Substitutions in a minibinder for a DUF4625 domain-containing protein

The target was a DUF4625 domain-containing protein from Flavobacteriaceae, or possibly one domain of it.

Target sequence: MKASQTINNLKPKTYLSIITLFITFLFITSCSKKDDSNNCIEHTISECNEDSTKVNIRITNISDNVFCNVVLIDMNCGIIEQNQSSCYRAFESGYNYSFIELEIDGNTYTIQPIDFVGETPLENGYYTYQINTNDSNQQYEKLTLTFVED

Starting binder sequence: SKEEIQIMKPLDDDDLKELIKLVEEFKKDPKDEKVKKKLIELYMKLVNKYVKNDVKEGKIYSVIILDPDGDKLVKVRVFKKNGRVIILSAKLV

Computed backbone of the complex, before any changes:
């Protein structure tokens, strides 16, 4: 297309310096595929099925831990690294809490809703469950959830 | 809108008595973490005993537990994954 037309406006020394910088930058960006040592066993991940006419929920990992085998309600979300979010997944209904189960360092931790949490159904829309961890090592106590309407 | 599959479950007398007792304790102090933990454990026991073989892999079911008069006592939503029954929620009716 027309990208080469701007070359005529540059001094020869400037072009050489720019080209050298680009070549050096390209070598630097040749990536080591960082095989981060998350030891998560991978399972089939549920499709990202966002639907604007339903309740769309994602999980954001705001902890210092890698989350493995993340389950949200009946969906398998896979691995969620620190400071990353899952995709949104659509549910027919939802609440400001839901069943969440995940593994940290081979241990299972669970948010198990009971009748007395999240009683009012959410309107259709987009929501984030921000998941953090505390100092407890008890399965039903370690995870904390902050509800965010997006 | 998809309806969840409903299952109505009467319990054995001893199991129902245990459930009613814990439900009454929970109603008196819903913030009591020891009672909440006992309820979760009891729901898992009951679902495994009464429901595990009646639910299909990968589907959500609403399990309605009945009181002695045949009225609805608890609604437990469950999901079967890899042969394990997971409780998604439980609600006093």
């Amino acid at each position: 297309m027309k990208a080469s037309q701007t070359i005529n406006n540059l001094k020869p020394k400037t072009y050489l310096s720019i080209i050298t910088l680009f070549i050096t930058f390209l070598f630097i960006t040749s990536c080591s595929k960082k095989d981060d040592s998350n030891n998560c066993i991978e399972h089939t991940i549920s499709e990202c099925n966002e639907d604007s006419t339903k309740v769309n929920i994602r999980i954001t990992n705001i902890s210092d831990n890698v989350f493995c085998n993340v389950v949200l309600i009946d969906m398998n979300c896979g691995i969620i690294e620190q400071n990353q979010s899952s995709c949104y997944r659509a549910f027919e209904s939802g609440y400001n809490y839901s069943f969440i189960e995940l593994e940290i360092d081979g241990n299972t931790y669970t948010i198990q809703p009971i009748d007395f949490v999240g009683e009012t159904p959410l309107e259709n829309g987009y929501y984030t469950y921000q998941i953090n961890t505390n100092d407890s090592n008890q399965q039903y106590e370690k995870l904390t959830l902050t509800f965010v309407e997006d | 809108s998809k309806e969840e599959i409903q299952i109505m479950k009467p319990l054995d007398d001893d199991d129902l008595k245990e459930l009613i007792k814990l439900v009454e304790e929970f109603k008196k102090d819903p913030k009591d973490e020891k009672v909440k933990k006992k309820l979760i454990e009891l729901y898992m026991k009951l679902v495994n005993k009464y429901v595990k073989n009646d639910v299909k892999e990968g589907k959500i079911y609403s399990v309605i537990i009945l009181d002695p008069d045949g009225d609805k006592l608890v609604k437990v939503r469950v999901f079967k994954k890899n042969g394990r029954v997971i409780i998604l929620s439980a609600k006093l009716v």

Every structure here was computed, and every statement about binding rests on a predicted interface rather than a measurement.

Round 1. Changing the binder's L to M at position 88 and A to S at position 90 was predicted to weaken binding. On the fourth strand, L88 had rested against target I73 and F99; methionine kept I73 but traded F99 for D74, plausibly a poorer partner for a nonpolar side chain. Position 90's backbone hydrogen bond moved from target D115 to I114. Binder K37 gained a salt bridge to target E141, and binder K81 reached V71, but the starting design remained the template, the design on which further substitutions were made.

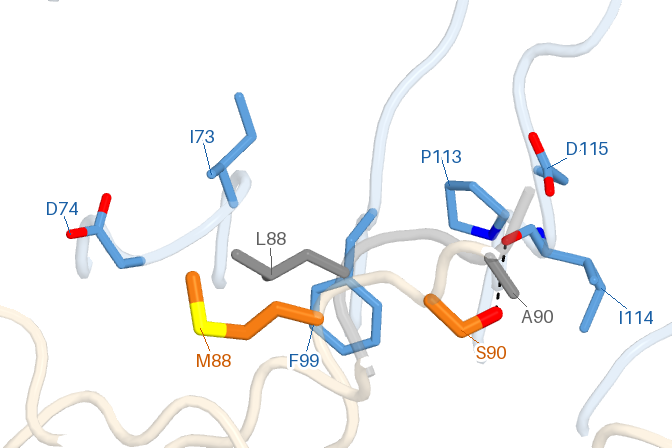
L to M at position 88 and A to S at position 90, with old side chains in gray, new ones in orange, and target residues including I73, F99, I114 and D115 in blue. Throughout, dashed lines are the polar contacts of just the one model drawn; some don't hold up in repeat predictions, and the text doesn't count them.

Round 2. With I to Y at position 40 and F to W at position 79, the binder was far less likely to bind, by the model. I40, on the second helix, had fitted against target Q112 and Y140, while F79, on the third strand, lay against target D74. The variant could not be placed reliably. Both substitutions added bulk, so crowding was a possible cause.

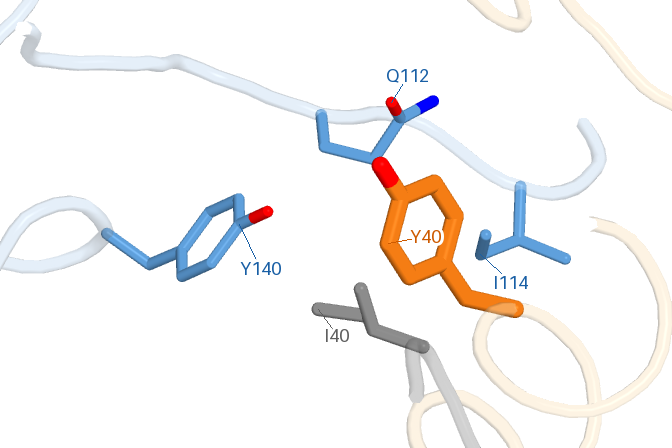
I to Y at position 40, with target Q112, I114 and Y140.

Round 3. F to W at position 79, this time with L to A at position 88, came out far behind in the prediction, with no dependable bound structure. Alanine was probably too short to cover target I73 and F99 as leucine had. Tryptophan beside target D74 was also suspect after round 2, although neither round tested it alone.

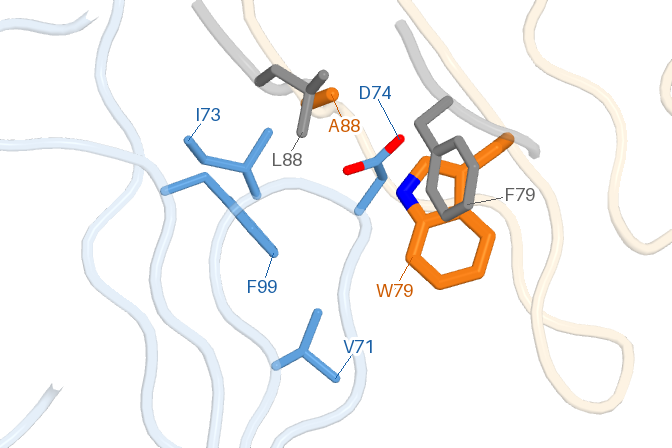
L to A at position 88 and F to W at position 79, with target V71, I73, D74 and F99.

Round 4. I to K at position 87 and L to I at position 88 were expected to reduce affinity sharply. Binder I87 had leaned against target Q112 and hydrogen-bonded to it through its own backbone. The model found no convincing placement for the variant. Lysine brought a flexible, charged side chain to this contact, and isoleucine, branching nearer the backbone than leucine, may have fitted target I73 and F99 less well.

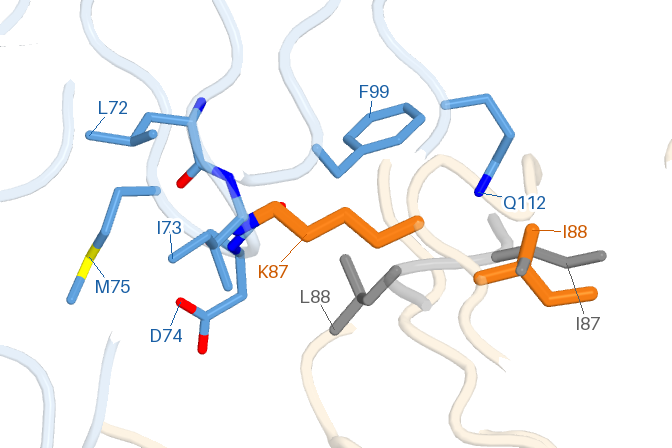
I to K at position 87 and L to I at position 88, laid onto the template's pose, with target I73, F99 and Q112.

Round 5. E to K at position 33 and R to Y at position 84 were predicted to strengthen binding, and the variant became the template. On the second helix, E33 had made no lasting contact, whereas lysine reached target E141. Replacing a negative charge with a positive one beside that glutamate plausibly helped, though the pair was not separated. The gain came despite two losses: Y84 gave up the arginine's salt bridge to target E101 without finding another steady partner, and binder A90 lost its backbone bond to target D115.

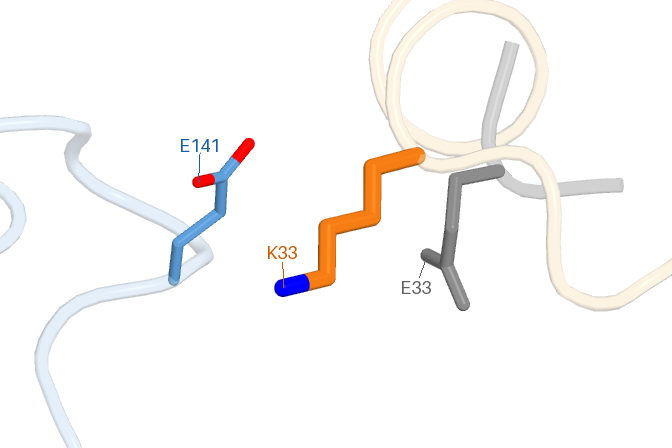
E to K at position 33, with target E141.

Round 6. F to Y at position 79 and K to R at position 81, both on the third strand, came out ahead in the prediction and were carried into the template. Tyrosine preserved the contact with target D74, adding a hydroxyl that may suit polar surroundings. K81 had only grazed target N76, while arginine lay against V71, perhaps helped by its longer reach. Either substitution could have supplied the benefit.

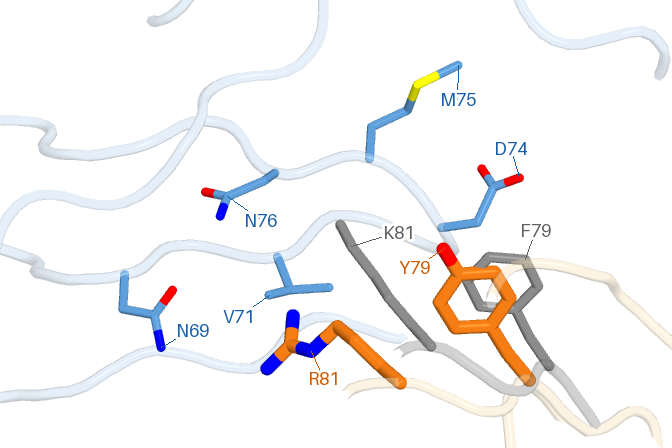
F to Y at position 79 and K to R at position 81, with target V71, D74 and N76.

Round 7. The model rated I to Q at position 87 with A to Y at position 90 far less likely to bind. In the current template, binder A90 sat against target I114 and shared a backbone hydrogen bond with P113, a close approach that probably left little room for a ring. Glutamine made the side chain beside target Q112 polar. No trustworthy complex emerged to distinguish these explanations.

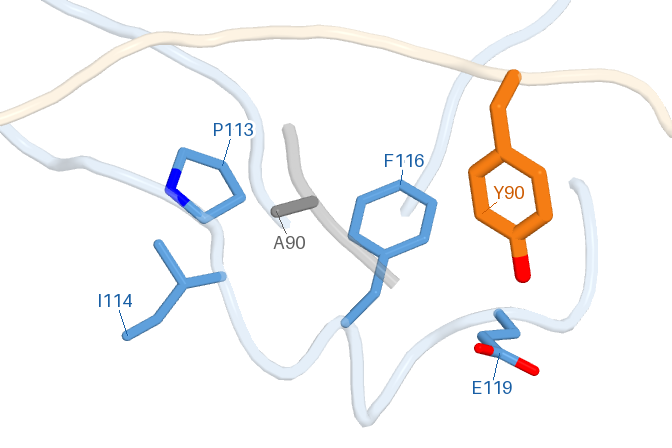
A to Y at position 90, laid onto the template's pose, with target P113, I114, F116 and E119.

Round 8. A large loss of affinity was expected from K to R at position 36 with I to F at position 60. Binder K36 had lain along target I114, and I60, on the second strand, against target D74. The variant's position on the target was uncertain. Arginine retained the charge, so a changed shape at one or both sites seemed the likelier problem.

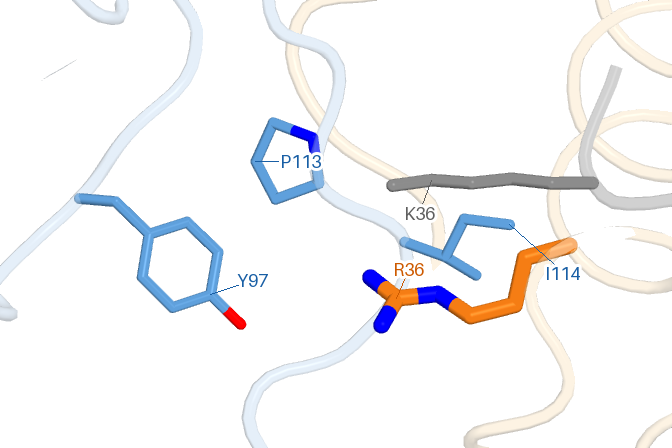
K to R at position 36, with target Y97, P113 and I114.

Round 9. K to L at position 36 and S to N at position 89 were predicted to weaken binding greatly. Leucine still met target I114, but binder F26, on the first helix, lost its contact with that residue. Position 89 shifted from target F116 to P113. Binder R81 gained a hydrogen bond to target N69, which apparently did not offset the disturbance along the loop carrying I114 and F116.

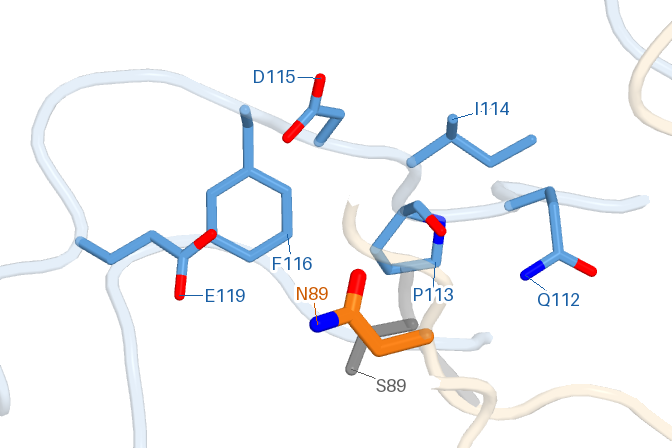
S to N at position 89, with target P113, I114 and F116.

Round 10. Combining L to M at position 88 with A to I at position 90 left the design far behind in the prediction, without a reliable binding pose. Methionine again replaced the leucine covering target I73 and F99. The setback exceeded that of round 1, suggesting that branched isoleucine was harder than serine to accommodate near target P113 and I114, although the templates also differed.

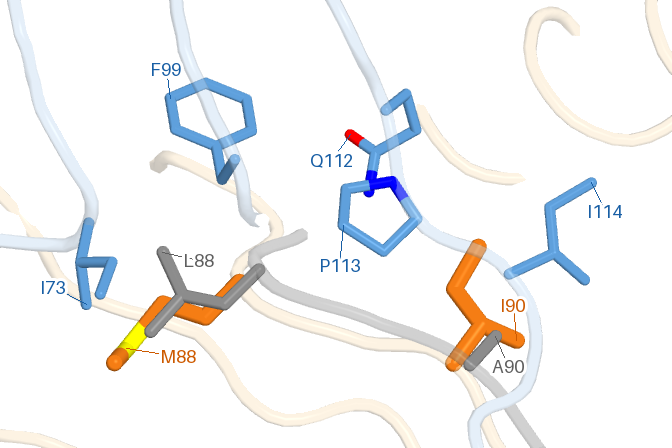
L to M at position 88 and A to I at position 90, with target I73, F99, P113 and I114.

Round 11. I to P at position 5 and I to V at position 87 were expected to enhance affinity, and both entered the template. Binder position 5, in a loop, had no steady target contact before or after. Valine kept both the side-chain contact and the backbone hydrogen bond with target Q112. Unlike the lysine and glutamine tried there, it remained nonpolar and branched near the backbone, a shape suited to strands. The unchanged contacts did not explain the gain.

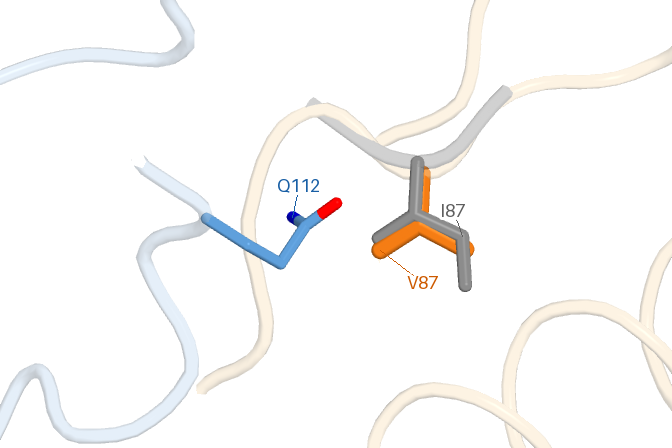
I to V at position 87, with target Q112.

Round 12. Y to L at position 43 with D to N at position 69 made the design less likely to bind, by the model. On the second helix, Y43 had reached target I114, and the shorter leucine no longer held that contact. Binder position 69, in a loop, had no regular target partner in either form. New backbone hydrogen bonds from binder L88 to target Q112 and from binder A90 to target D115 did not appear to compensate.

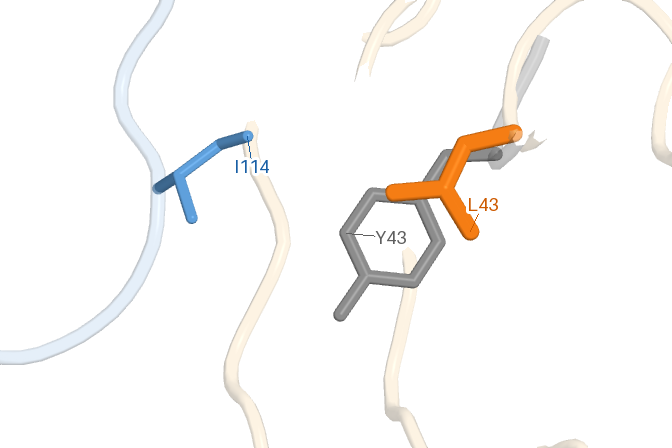
Y to L at position 43, with target I114.

Round 13. K to A at position 37 and Y to K at position 84 came out far behind in the prediction. Binder K37 had rested on target Y140, a contact that alanine lost. K84, like the tyrosine, found no steady partner, so restoring a positive charge did not restore the bridge to target E101. Also gone were the salt bridge that binder K33 by then made with target E141 and binder A90's backbone bond to P113. Shortening K37 may have loosened the helix's hold, though that substitution was not isolated.

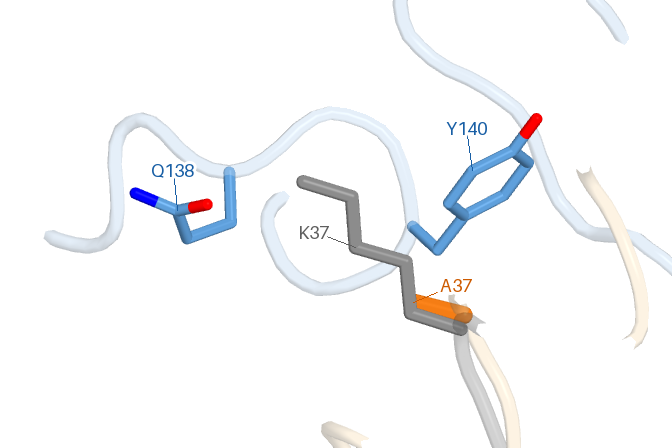
K to A at position 37, with target Q138 and Y140.

Round 14. D to P at position 13, together with Y to L at position 43, was predicted to weaken binding. Position 13, on the binder's first helix, made no steady target contact with either residue, and L43 only brushed target I114. Binder A90 gained a backbone bond to target D115, which binder L92 also touched. Two setbacks with different accompanying substitutions pointed to the loss of tyrosine, although proline may also have disturbed its helix.

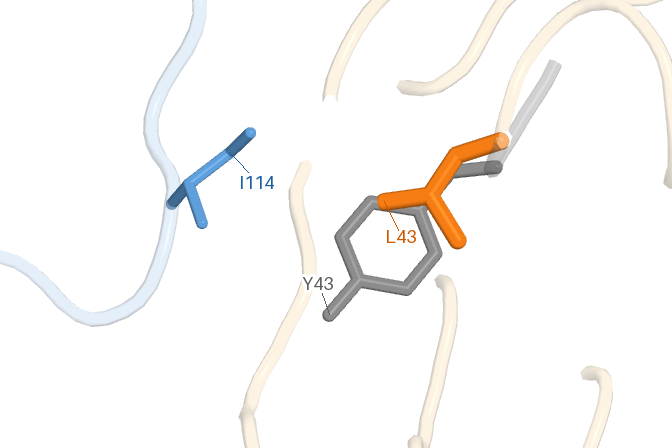
Y to L at position 43, with target I114.

Round 15. I to W at position 40 and S to T at position 89 were expected to reduce affinity severely, and the model could not settle on a complex. Binder I40 had been nestled among target Q112, I114 and Y140, a site probably too confined for tryptophan. Binder S89 had sat against target P113 and F116, where even threonine's extra methyl group might have interfered.

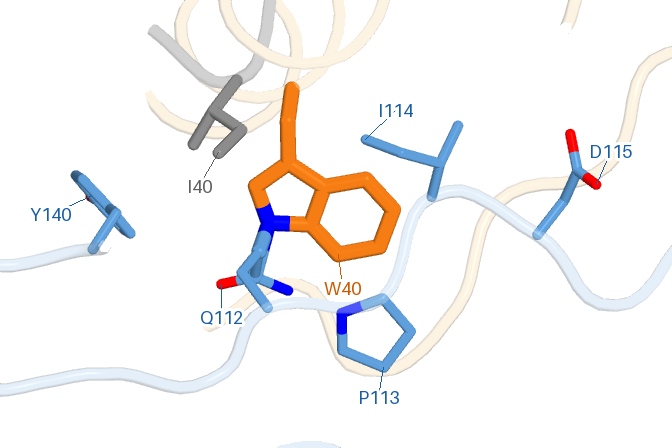
I to W at position 40, with target Q112, I114 and Y140.

Round 16. After F to N at position 26 and I to V at position 40, the binder was much less likely to bind, by the model, and had no well-defined placement. Asparagine removed the ring that had covered target I114 and D115, while valine shortened the side chain among target Q112, I114 and Y140. Both reduced the nonpolar surface offered to I114. Alongside rounds 2 and 15, this suggested that position 40 needed a close match in size.

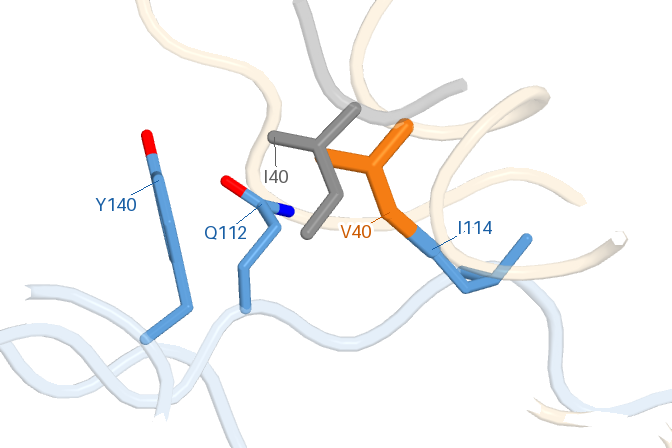
I to V at position 40, with target Q112, I114 and Y140.

Round 17. K to E at position 36 and Y to H at position 79 were predicted to weaken binding substantially. The new residues still touched target I114 and D74, respectively, and binder R81 gained a hydrogen bond to target N69. However, binder K33 lost its contact and salt bridge with target E141, and binder K37 left Y140. Glutamate may have shifted the helix against this acidic target, though neither arginine nor leucine had fared well at position 36, so charge alone was an incomplete explanation.

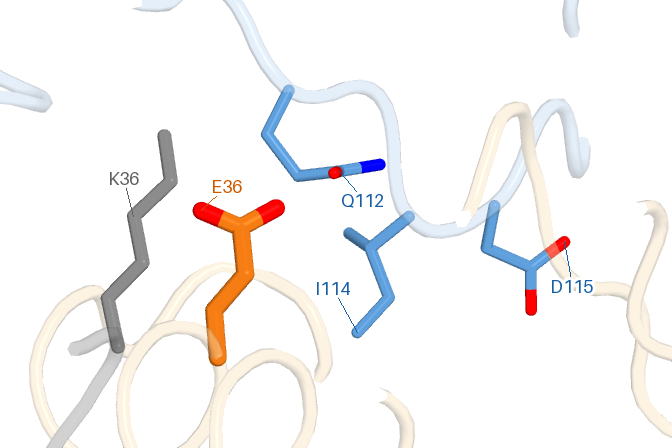
K to E at position 36, with target Q112, I114 and D115.

The best design overall was the template from round 11, which came out far ahead of the start in the prediction and had a confidently modelled interface. It carried I to P at position 5, E to K at 33, F to Y at 79, K to R at 81, R to Y at 84 and I to V at 87.

Final binder sequence: SKEEPQIMKPLDDDDLKELIKLVEEFKKDPKDKKVKKKLIELYMKLVNKYVKNDVKEGKIYSVIILDPDGDKLVKVRVYKRNGYVIVLSAKLV

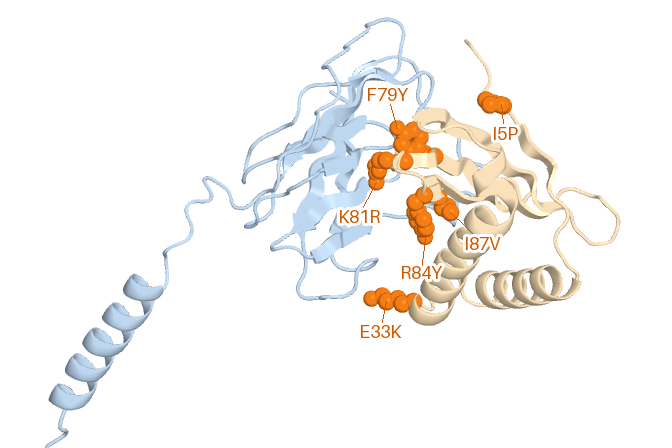
The whole final complex, with the target in pale blue, the binder in pale orange and side chains that differ from the start as orange spheres.

Against this target, the predictions favored a binder that enclosed the loop from Q112 to F116. Binder F26, K36, L39, I40, Y43 and A90 surrounded target I114, with the best results keeping aromatic rings at 26 and 43, lysine at 36 and medium-sized isoleucine at 40. Lysines at binder positions 33 and 37 extended the helix's contact to target E141 and Y140.

Along the binder's fourth strand, the predictions favored a branched nonpolar residue at 87 beside target Q112, leucine at 88 against I73 and F99, and small residues at 89 and 90, with 87 and 90 making backbone hydrogen bonds. Binder I86 and K91 also met target F99 and F116, respectively, but were never varied. On the neighboring strands, the preferred design set I60 and Y79 against target D74 and R81 against V71, while the salt bridge from position 84 appeared dispensable.

The predictions argued against resizing position 40, enlarging 60, 89 or 90, shortening 26, 37 or 43, replacing K36 or L88, making 87 polar, and placing tryptophan or histidine at 79. Because every substitution was tested with a partner, these were inferences from pairs, best supported where a position was varied repeatedly.